Q: The target is phosphoribosylpyrophosphate synthetase from Bacteroidota, and the binder is a nanobody.

Target sequence: MEKTNMDSLVTVLAAVEKLGFQSQFEVNGKNLVSLKTDQHFLSTEVKIAHYYRFEGESSPDDSSIMYAIECNTGEKGTLIDGYGPSANLETANFITTVNSIKK

Starting nanobody: EVQLVESGGGLVQPGGSLTLSCAASGFIFSEALMAWYRQAPGKKRELVAGIDSGGSISYMDSVKGRFTISRDNAKNSVYLQMNSLRAEDTAVYYCAAYGRSPSSSNNYRQYWGQGTLVTVSS

Computed backbone of the complex, before any changes:
């Protein structure tokens, strides 16, 4: 799904948490790290179930993106990043790697 | 260094009120999504309320009409006004932020406070 989401970031976060995406993730180097469990996941160990793009209120540079991620252990959670010029390089590279593995 | 410091927790009777405060530093507060989560013993941490940089607000269903989230970008603070408190609101309340640090990494990250205990008991 590549359409710009019309709901706010906080509204979508609440919705996906109700769907069971309750862990919070960050990227550290080449790994996805669960802030809930401290588990580390390689790009081959996760799938991006959905993503949502949000336009910034002040400028396009404030845009963000949320990824709903399923890990091979069954853990589900969210990864939030800046979008476009504000994107985190490590996070963008991780996501690109996950997408390139997908069939 | 990012810090989120919660205050305002305590013991209150059912039907009472508390105001939680979270003082933030070390990240670009005006661009951050700020949120309150809570975790009761034996339960999963759950999103209670959130407010993004554009002022959009979301509440969990059970607190709508009773809790109010607000932010003050000049003071780098987010607040949770809790009214009509119930026993089931008893939990440790955590301030959370999704934001960018002005450090050399300049990355979006999630940050957590240490938590403040709210006990609703007669």
């Amino acid at each position: 799904m590549e359409k710009t989401n019309m709901d706010s970031l906080v509204t979508v976060l609440a919705a996906v948490e109700k769907l069971g995406f309750q862990s919070q993730f960050e990227v550290n180097g080449k790994n996805l790290v669960s802030l809930k469990t401290d588990q580390h996941f390689l790009s081959t160990e996760v799938k991006i179930a959905h993503y949502y793009r949000f336009e910034g209120e002040s400028s396009p540079d404030d845009s963000s993106i949320m990824y709903a991620i399923e890990c091979n252990t069954g853990e589900k959670g969210t990864l939030i990043d800046g979008y476009g010029p504000s994107a985190n390089l490590e996070t963008a590279n991780f996501i690109t790697t996950v997408n390139s593995i997908k069939k | 260094e990012v810090q989120l410091v919660e205050s305002g927790g305590g013991l209150v009777q059912p039907g009472g009120s508390l105001t939680l405060s979270c003082a933030a530093s070390g990240f670009i507060f005006s661009e951050a999504l700020m949120a309150w989560y809570r975790q009761a013993p034996g339960k999963k941490r759950e999103l209670v309320a959130g407010i993004d940089s554009g002022g959009s607000i979301s509440y969990m269903d059970s607190v709508k009409g009773r809790f109010t989230i607000s932010r003050d970008n000049a003071k780098n603070s987010v607040y949770l006004q809790m009214n009509s408190l119930r026993a089931e609101d008893t939990a440790v309340y955590y301030c959370a932020a999704y934001g960018r640090s002005p450090s050399s990494s300049n990355n979006y990250r999630q940050y957590w406070g240490q938590g403040t205990l709210v006990t609703v008991s007669s």

How does this design sit on the target?

A: The binder's Leu33, Leu47 and Ser58 cover a helical patch formed by target Leu9, Val10 and Ala14, while framework Tyr37 hydrogen-bonds to target Glu17. In CDR3, Tyr98 and Tyr108 rest against target Ile80, Asn107 hydrogen-bonds to target Asn88, Arg109 forms a salt bridge with target Glu26, and Gln110 lies against target Gln24 and Leu35.

Numbering is sequential along each chain, without an antibody scheme. All structures and binding effects here are computed, not measured, and may be mistaken.

Q: With that design as the reference, what does I57P+Y98N+R109Y do?

A: Predicted affinity falls sharply, and the mutant has no reliable pose. It gives up the ring against target Ile80 and the charge paired with target Glu26, while proline restricts the CDR2 backbone. The effects of these mutations cannot be separated.

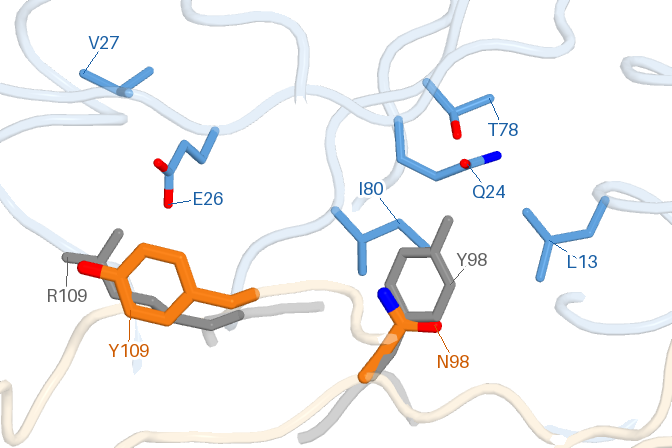
Y98N and R109Y near target Glu26 and Ile80, with old side chains in gray, new ones in orange and target residues in blue. Here and below, any dashes link polar atoms that lie close in one sampled model; some don't hold up in repeat predictions, and the text doesn't count them.

Q: What about N107K alone?

A: Predicted affinity rises, and this mutant becomes the reference. Lysine still lies against target Asn88, but trades the hydrogen bond there for one to the backbone of target Val27 and a salt bridge with target Glu90. Its length and positive charge probably suit this acidic edge of the site.

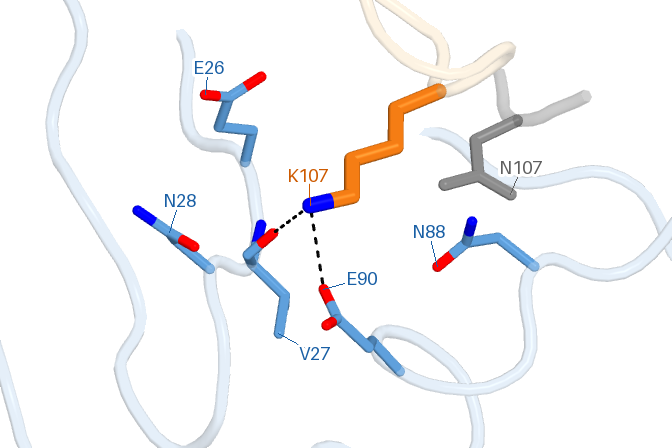
N107K with target Val27, Asn88 and Glu90.

Q: How does N106S+Y108W+Q110Y fare in the same loop?

A: Predicted affinity is about the same, so the reference stays. Ser106 brushes the target around Ser86, where asparagine has no steady contact. Trp108 keeps target Ile80 and Asp81 and adds Ser64, while Tyr110 gains target Leu35 but loses glutamine's hydrogen bond to target Gln24. Binder Leu47 and Asp52 gain contacts too, yet these additions bring no clear net benefit.

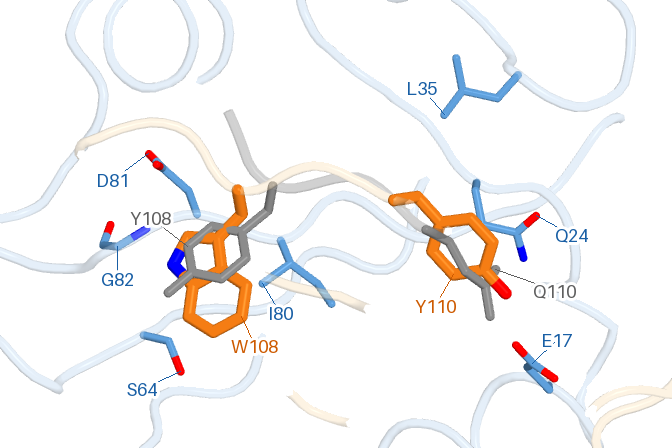
Y108W and Q110Y with target Gln24, Leu35, Ser64 and Ile80.

Q: And L33A+G50Y+G55Y+R100K, across all three CDRs?

A: The predicted effect is strongly negative, with no dependable placement on the target. Alanine shortens the binder's Leu33, which covers target Leu9, Val10 and Leu13, and tyrosine adds a ring where binder Gly50 grazes Val10. Lost hydrophobic packing and crowding are both plausible, though neither is isolated.

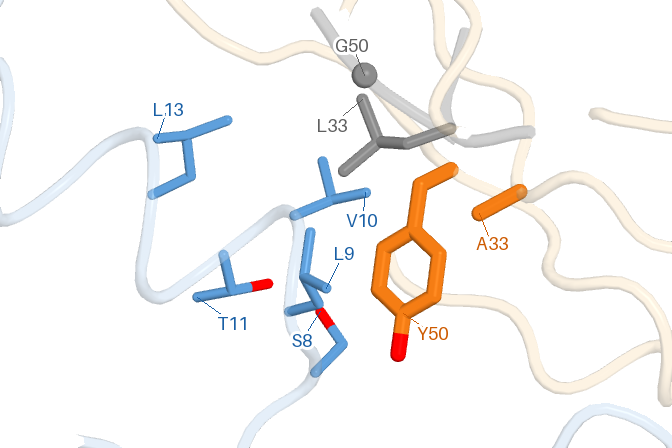
L33A and G50Y beside target Leu9, Val10 and Leu13.

Q: What happens with G54D+S58Y+Y108W?

A: The predicted effect is positive, and all three mutations enter the reference. In CDR2, Tyr58 extends serine's contact with target Val10 to Ala14, plausibly covering more nonpolar helix surface. Trp108 sits on target Ile80 and Asp81 as tyrosine does. Asp54 makes a new contact with target Glu57, despite their like charges. Binder Asp52 gains hydrogen bonds to the backbone of target Leu9 and Val10, while binder Leu33 loses target Leu13. The credit belongs to the combination.

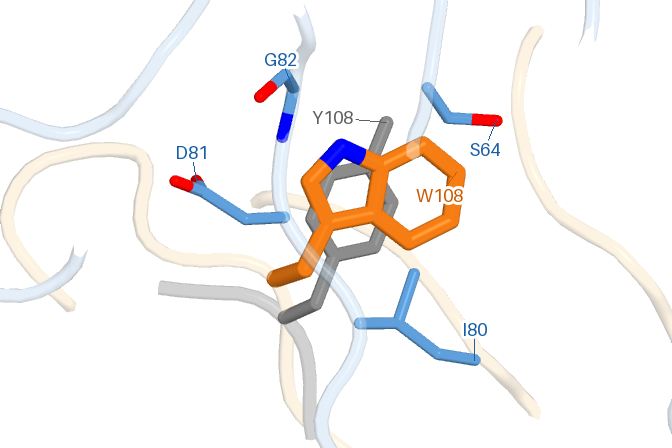
Y108W with target Ser64, Ile80, Asp81 and Gly82.

Q: What does G50L+D52Y+K107F do to that design?

A: Predicted affinity drops steeply, and the pose becomes uncertain. Phenylalanine cannot reproduce lysine's bonds to target Val27 and Glu90. In CDR2, Leu50 and Tyr52 add bulk where glycine and aspartate sit close to target Val10, so they may crowd the helix.

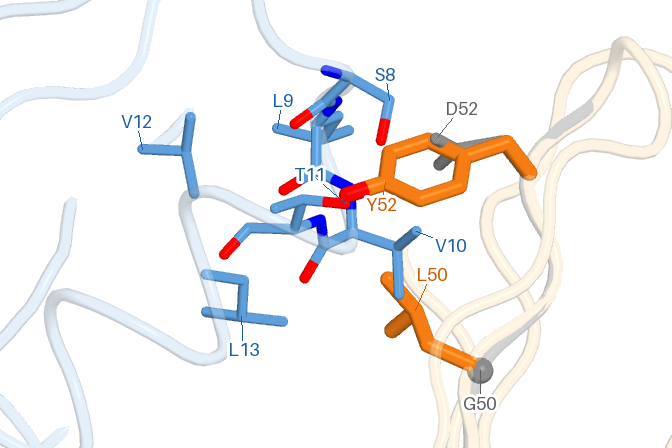
D52Y and G50L, overlaid on the reference pose, near target Ser8, Leu9 and Val10.

Q: How about D54N+S56N+Y58K, all in CDR2?

A: Predicted affinity falls. Asn54 keeps the contact with target Glu57 without the like charge, and Asn56 sits more firmly on target Ser8 than serine does. Lys58 still reaches target Val10 and Ala14, but binder Asp52 loses its hydrogen bonds to the helix backbone. That loss, or the missing ring at position 58, may outweigh any relief from repulsion.

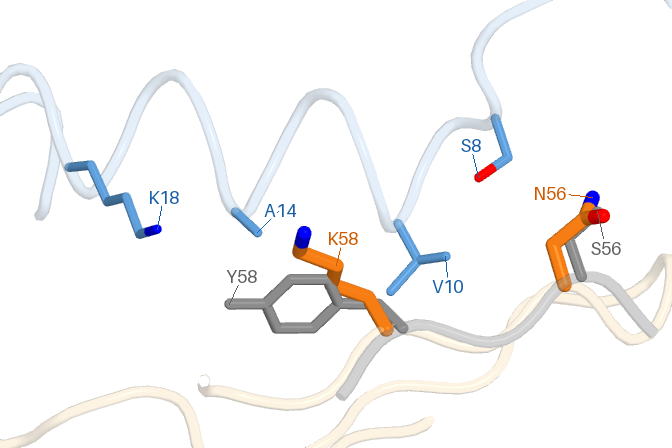
Y58K and S56N with target Ser8, Val10, Ala14 and Lys18.

Q: What is the effect of D52W by itself?

A: A large fall in predicted affinity follows, and no trustworthy pose remains. The binder's Asp52 accepts hydrogen bonds from the backbone of target Leu9 and Val10, at the start of the helix. Tryptophan's broad, rigid ring is probably hard to accommodate so close to that backbone.

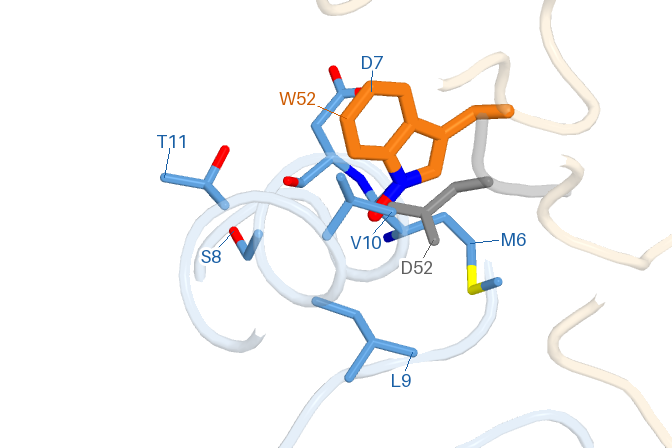
D52W near target Ser8, Leu9 and Val10.

Q: And Y58R+R100F+K107G?

A: Here predicted affinity falls a long way, leaving the binding mode unresolved. Glycine removes the side chain that bonds to target Val27 and Glu90, and may loosen CDR3. Arg58 puts a charge where tyrosine covers nonpolar target Val10 and Ala14. Binder Arg100 has only light contacts to lose, though its replacement could also contribute.

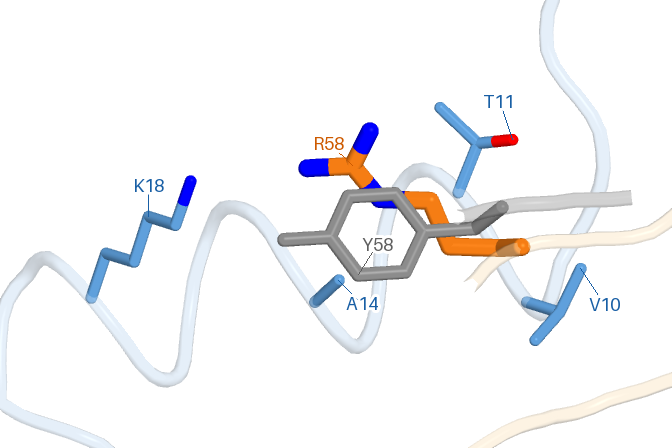
Y58R with target Val10, Ala14 and Lys18.

Q: What comes of R100D+W108N+Q110N?

A: The predicted effect is heavily negative, and the mutant cannot be placed with confidence. Asn108 offers much less surface than tryptophan for covering target Ile80, and Asn110 shortens the side chain that meets target Gln24. Asp100 also brings a negative charge near target Asp61. Any of these could matter.

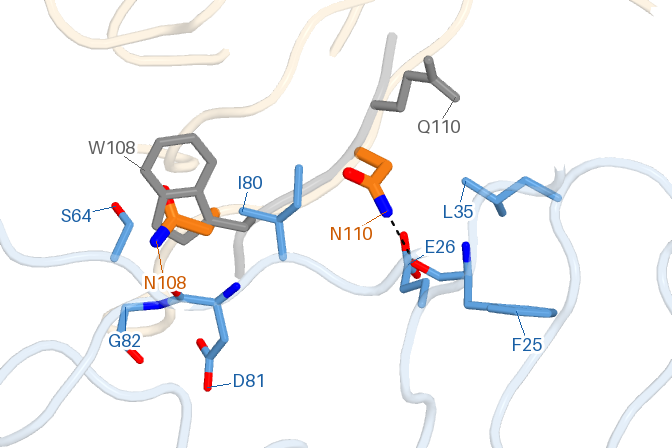
W108N and Q110N near target Leu35, Ile80 and Asp81.

Q: How does G50L+D52F+Y58D+W108R compare?

A: Predicted affinity falls far below that of the reference, with no credible pose. Charged side chains replace the rings over target Val10 and Ile80, while binder positions 50 and 52 grow bulkier beside the helix. Both hydrophobic patches are probably disturbed, and the acidic target residues near Arg108 do not appear to compensate.

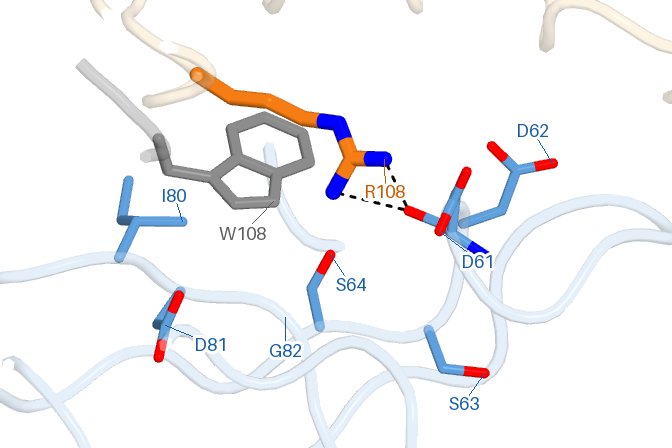
W108R with target Asp61, Asp62, Ile80 and Asp81.

Q: What does Y58K do on its own?

A: Its predicted effect is negative. Lysine touches target Val10 and Ala14 just as tyrosine does, so the contact partners alone do not explain the result. A flexible chain may cover them less well than a ring, and nearby target Lys18 may disfavor another positive charge.

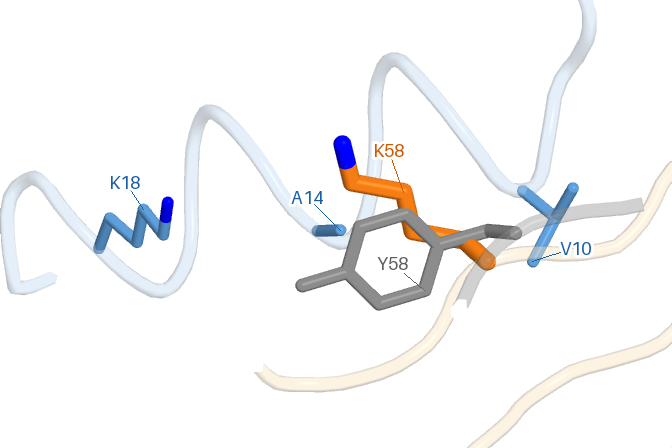
Y58K beside target Val10, Ala14 and Lys18.

Q: And R100K alone?

A: Predicted affinity is essentially unchanged, and the mutation is not kept. Arginine skims target Asp61 and Ser86, whereas lysine skims only Ser86. A swap that preserves charge at the rim of the interface seems to matter little.

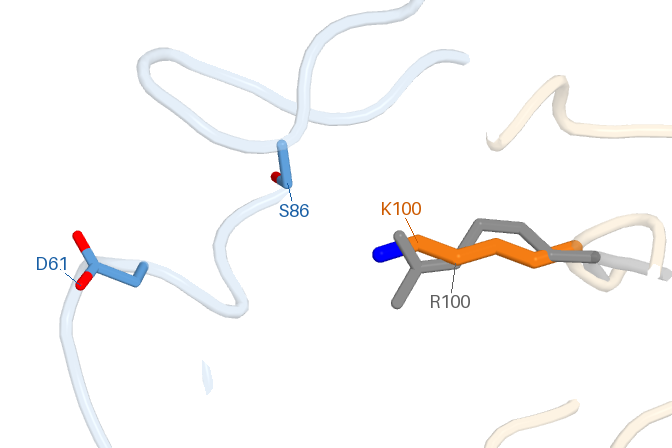
R100K with target Asp61 and Ser86.

Q: How does L33G+Y58L+W108E turn out?

A: Predicted affinity falls drastically, and no convincing pose emerges. Glycine strips away the binder's Leu33 side chain, which covers target Leu9 and Val10, and Leu58 offers less surface than tyrosine to target Val10 and Ala14. Glu108 replaces the ring over target Ile80 with a negative charge beside target Asp81. Lost packing and repulsion probably combine, though their shares are unknown.

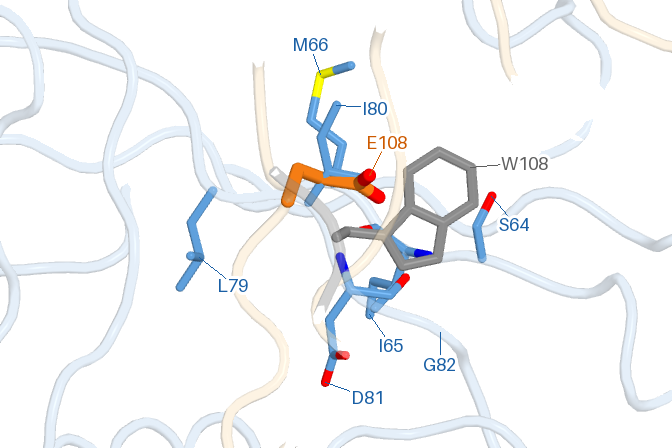
W108E, overlaid on the reference pose, near target Ser64, Ile80 and Asp81.

Q: What about Y98I+R100K+Q110Y?

A: Predicted affinity rises, making this the reference. Where glutamine only rests on target Gln24, Tyr110 also reaches target Leu35 and Ile80 and hydrogen-bonds to the side chain and backbone of target Thr78. Ile98 keeps target Ile80 but loses Leu13, Lys100 stays peripheral, and binder Trp112 now meets target Gln24.

Tyr110 looks a likely contributor, but it makes no Thr78 bonds in the earlier neutral mutant that retains Tyr98. The smaller Ile98 may give it room, although no mutant isolates this.

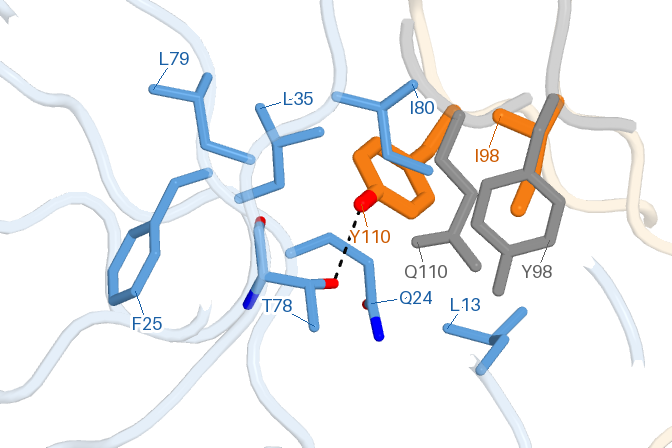
Q110Y and Y98I with target Gln24, Leu35, Thr78 and Ile80.

Q: What does D52M+S56R+I57L+R109G do?

A: The predicted effect is positive, and all four mutations join the reference. Met52 gives up aspartate's backbone hydrogen bonds but lies against target Ser8, Leu9 and Val10. Its flexible chain may fit where rigid rings do not. Arg56 rests on target Ser8, which serine only grazes, and Leu57 brushes target Thr11 instead of Val10. Binder Leu47 gains target Val10 and Leu13.

Meanwhile, Gly109 loses the salt bridge with target Glu26, binder Ile98 leaves target Ile80, and binder Trp112 leaves target Gln24. Better coverage of the helix may outweigh these losses, but no single mutation can take the credit.

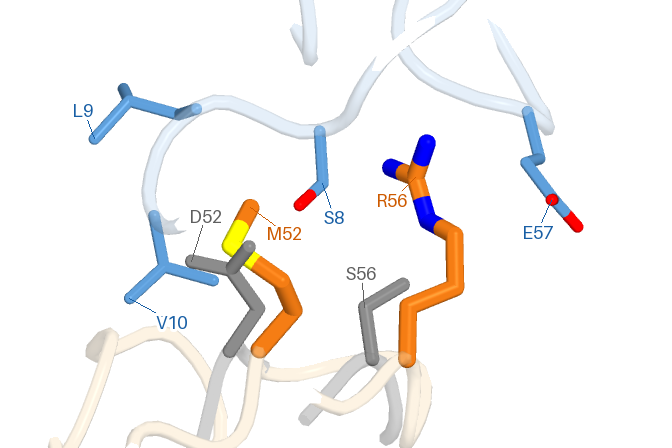
D52M and S56R with target Ser8, Leu9, Val10 and Glu57.

Q: And Y58S+K107N+W108Y, which restores three starting residues?

A: Predicted affinity falls steeply and the pose is no longer dependable, so the reference stands. Serine is too short to match tyrosine's coverage of target Val10, Thr11 and Ala14, asparagine cannot form the salt bridge with target Glu90, and Tyr108 offers a smaller ring to target Ser64, Ile80 and Asp81. The design appears to rely on at least one of the three replaced side chains.

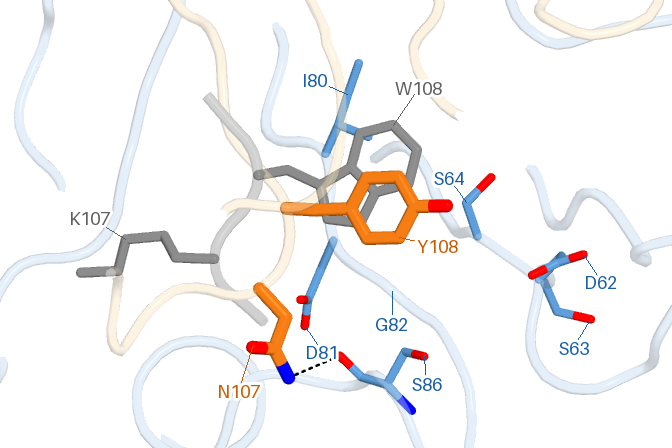
W108Y and K107N near target Ser64, Ile80, Asp81 and Ser86.

Q: Which design comes out best overall?

A: It carries D52M+G54D+S56R+I57L+S58Y+Y98I+R100K+N107K+Y108W+R109G+Q110Y. Its predicted affinity is far above that of the starting nanobody, and its interface is modelled with confidence.

Final nanobody: EVQLVESGGGLVQPGGSLTLSCAASGFIFSEALMAWYRQAPGKKRELVAGIMSDGRLYYMDSVKGRFTISRDNAKNSVYLQMNSLRAEDTAVYYCAAIGKSPSSSNKWGYYWGQGTLVTVSS

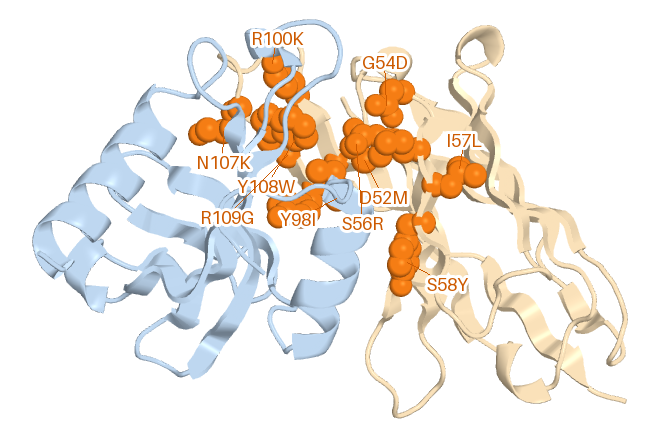
The whole final complex, with the target in pale blue, the binder in pale orange and side chains that differ from the start as orange spheres.

Q: What does this target want from a binder?

A: The predictions favor covering two nonpolar patches and adding polar bonds at their edges. The target helix around Val10 takes hydrophobic binder Leu33 and Leu47, a flexible Met52 and an aromatic Tyr58, with binder Tyr37 bonding to target Glu17. The strand around target Ile80 takes the rings of binder Trp108 and Tyr110, the latter also bonding to target Thr78. A long, positive side chain at binder position 107 reaches target Val27 and Glu90, and is the only gain isolated by a single mutation.

The predictions disfavor rings at binder position 52 and charge at 58. On the weaker evidence of combined mutations, they also disfavor bulk at 50, shortening Leu33 or Lys107, and small polar or charged side chains in place of Trp108.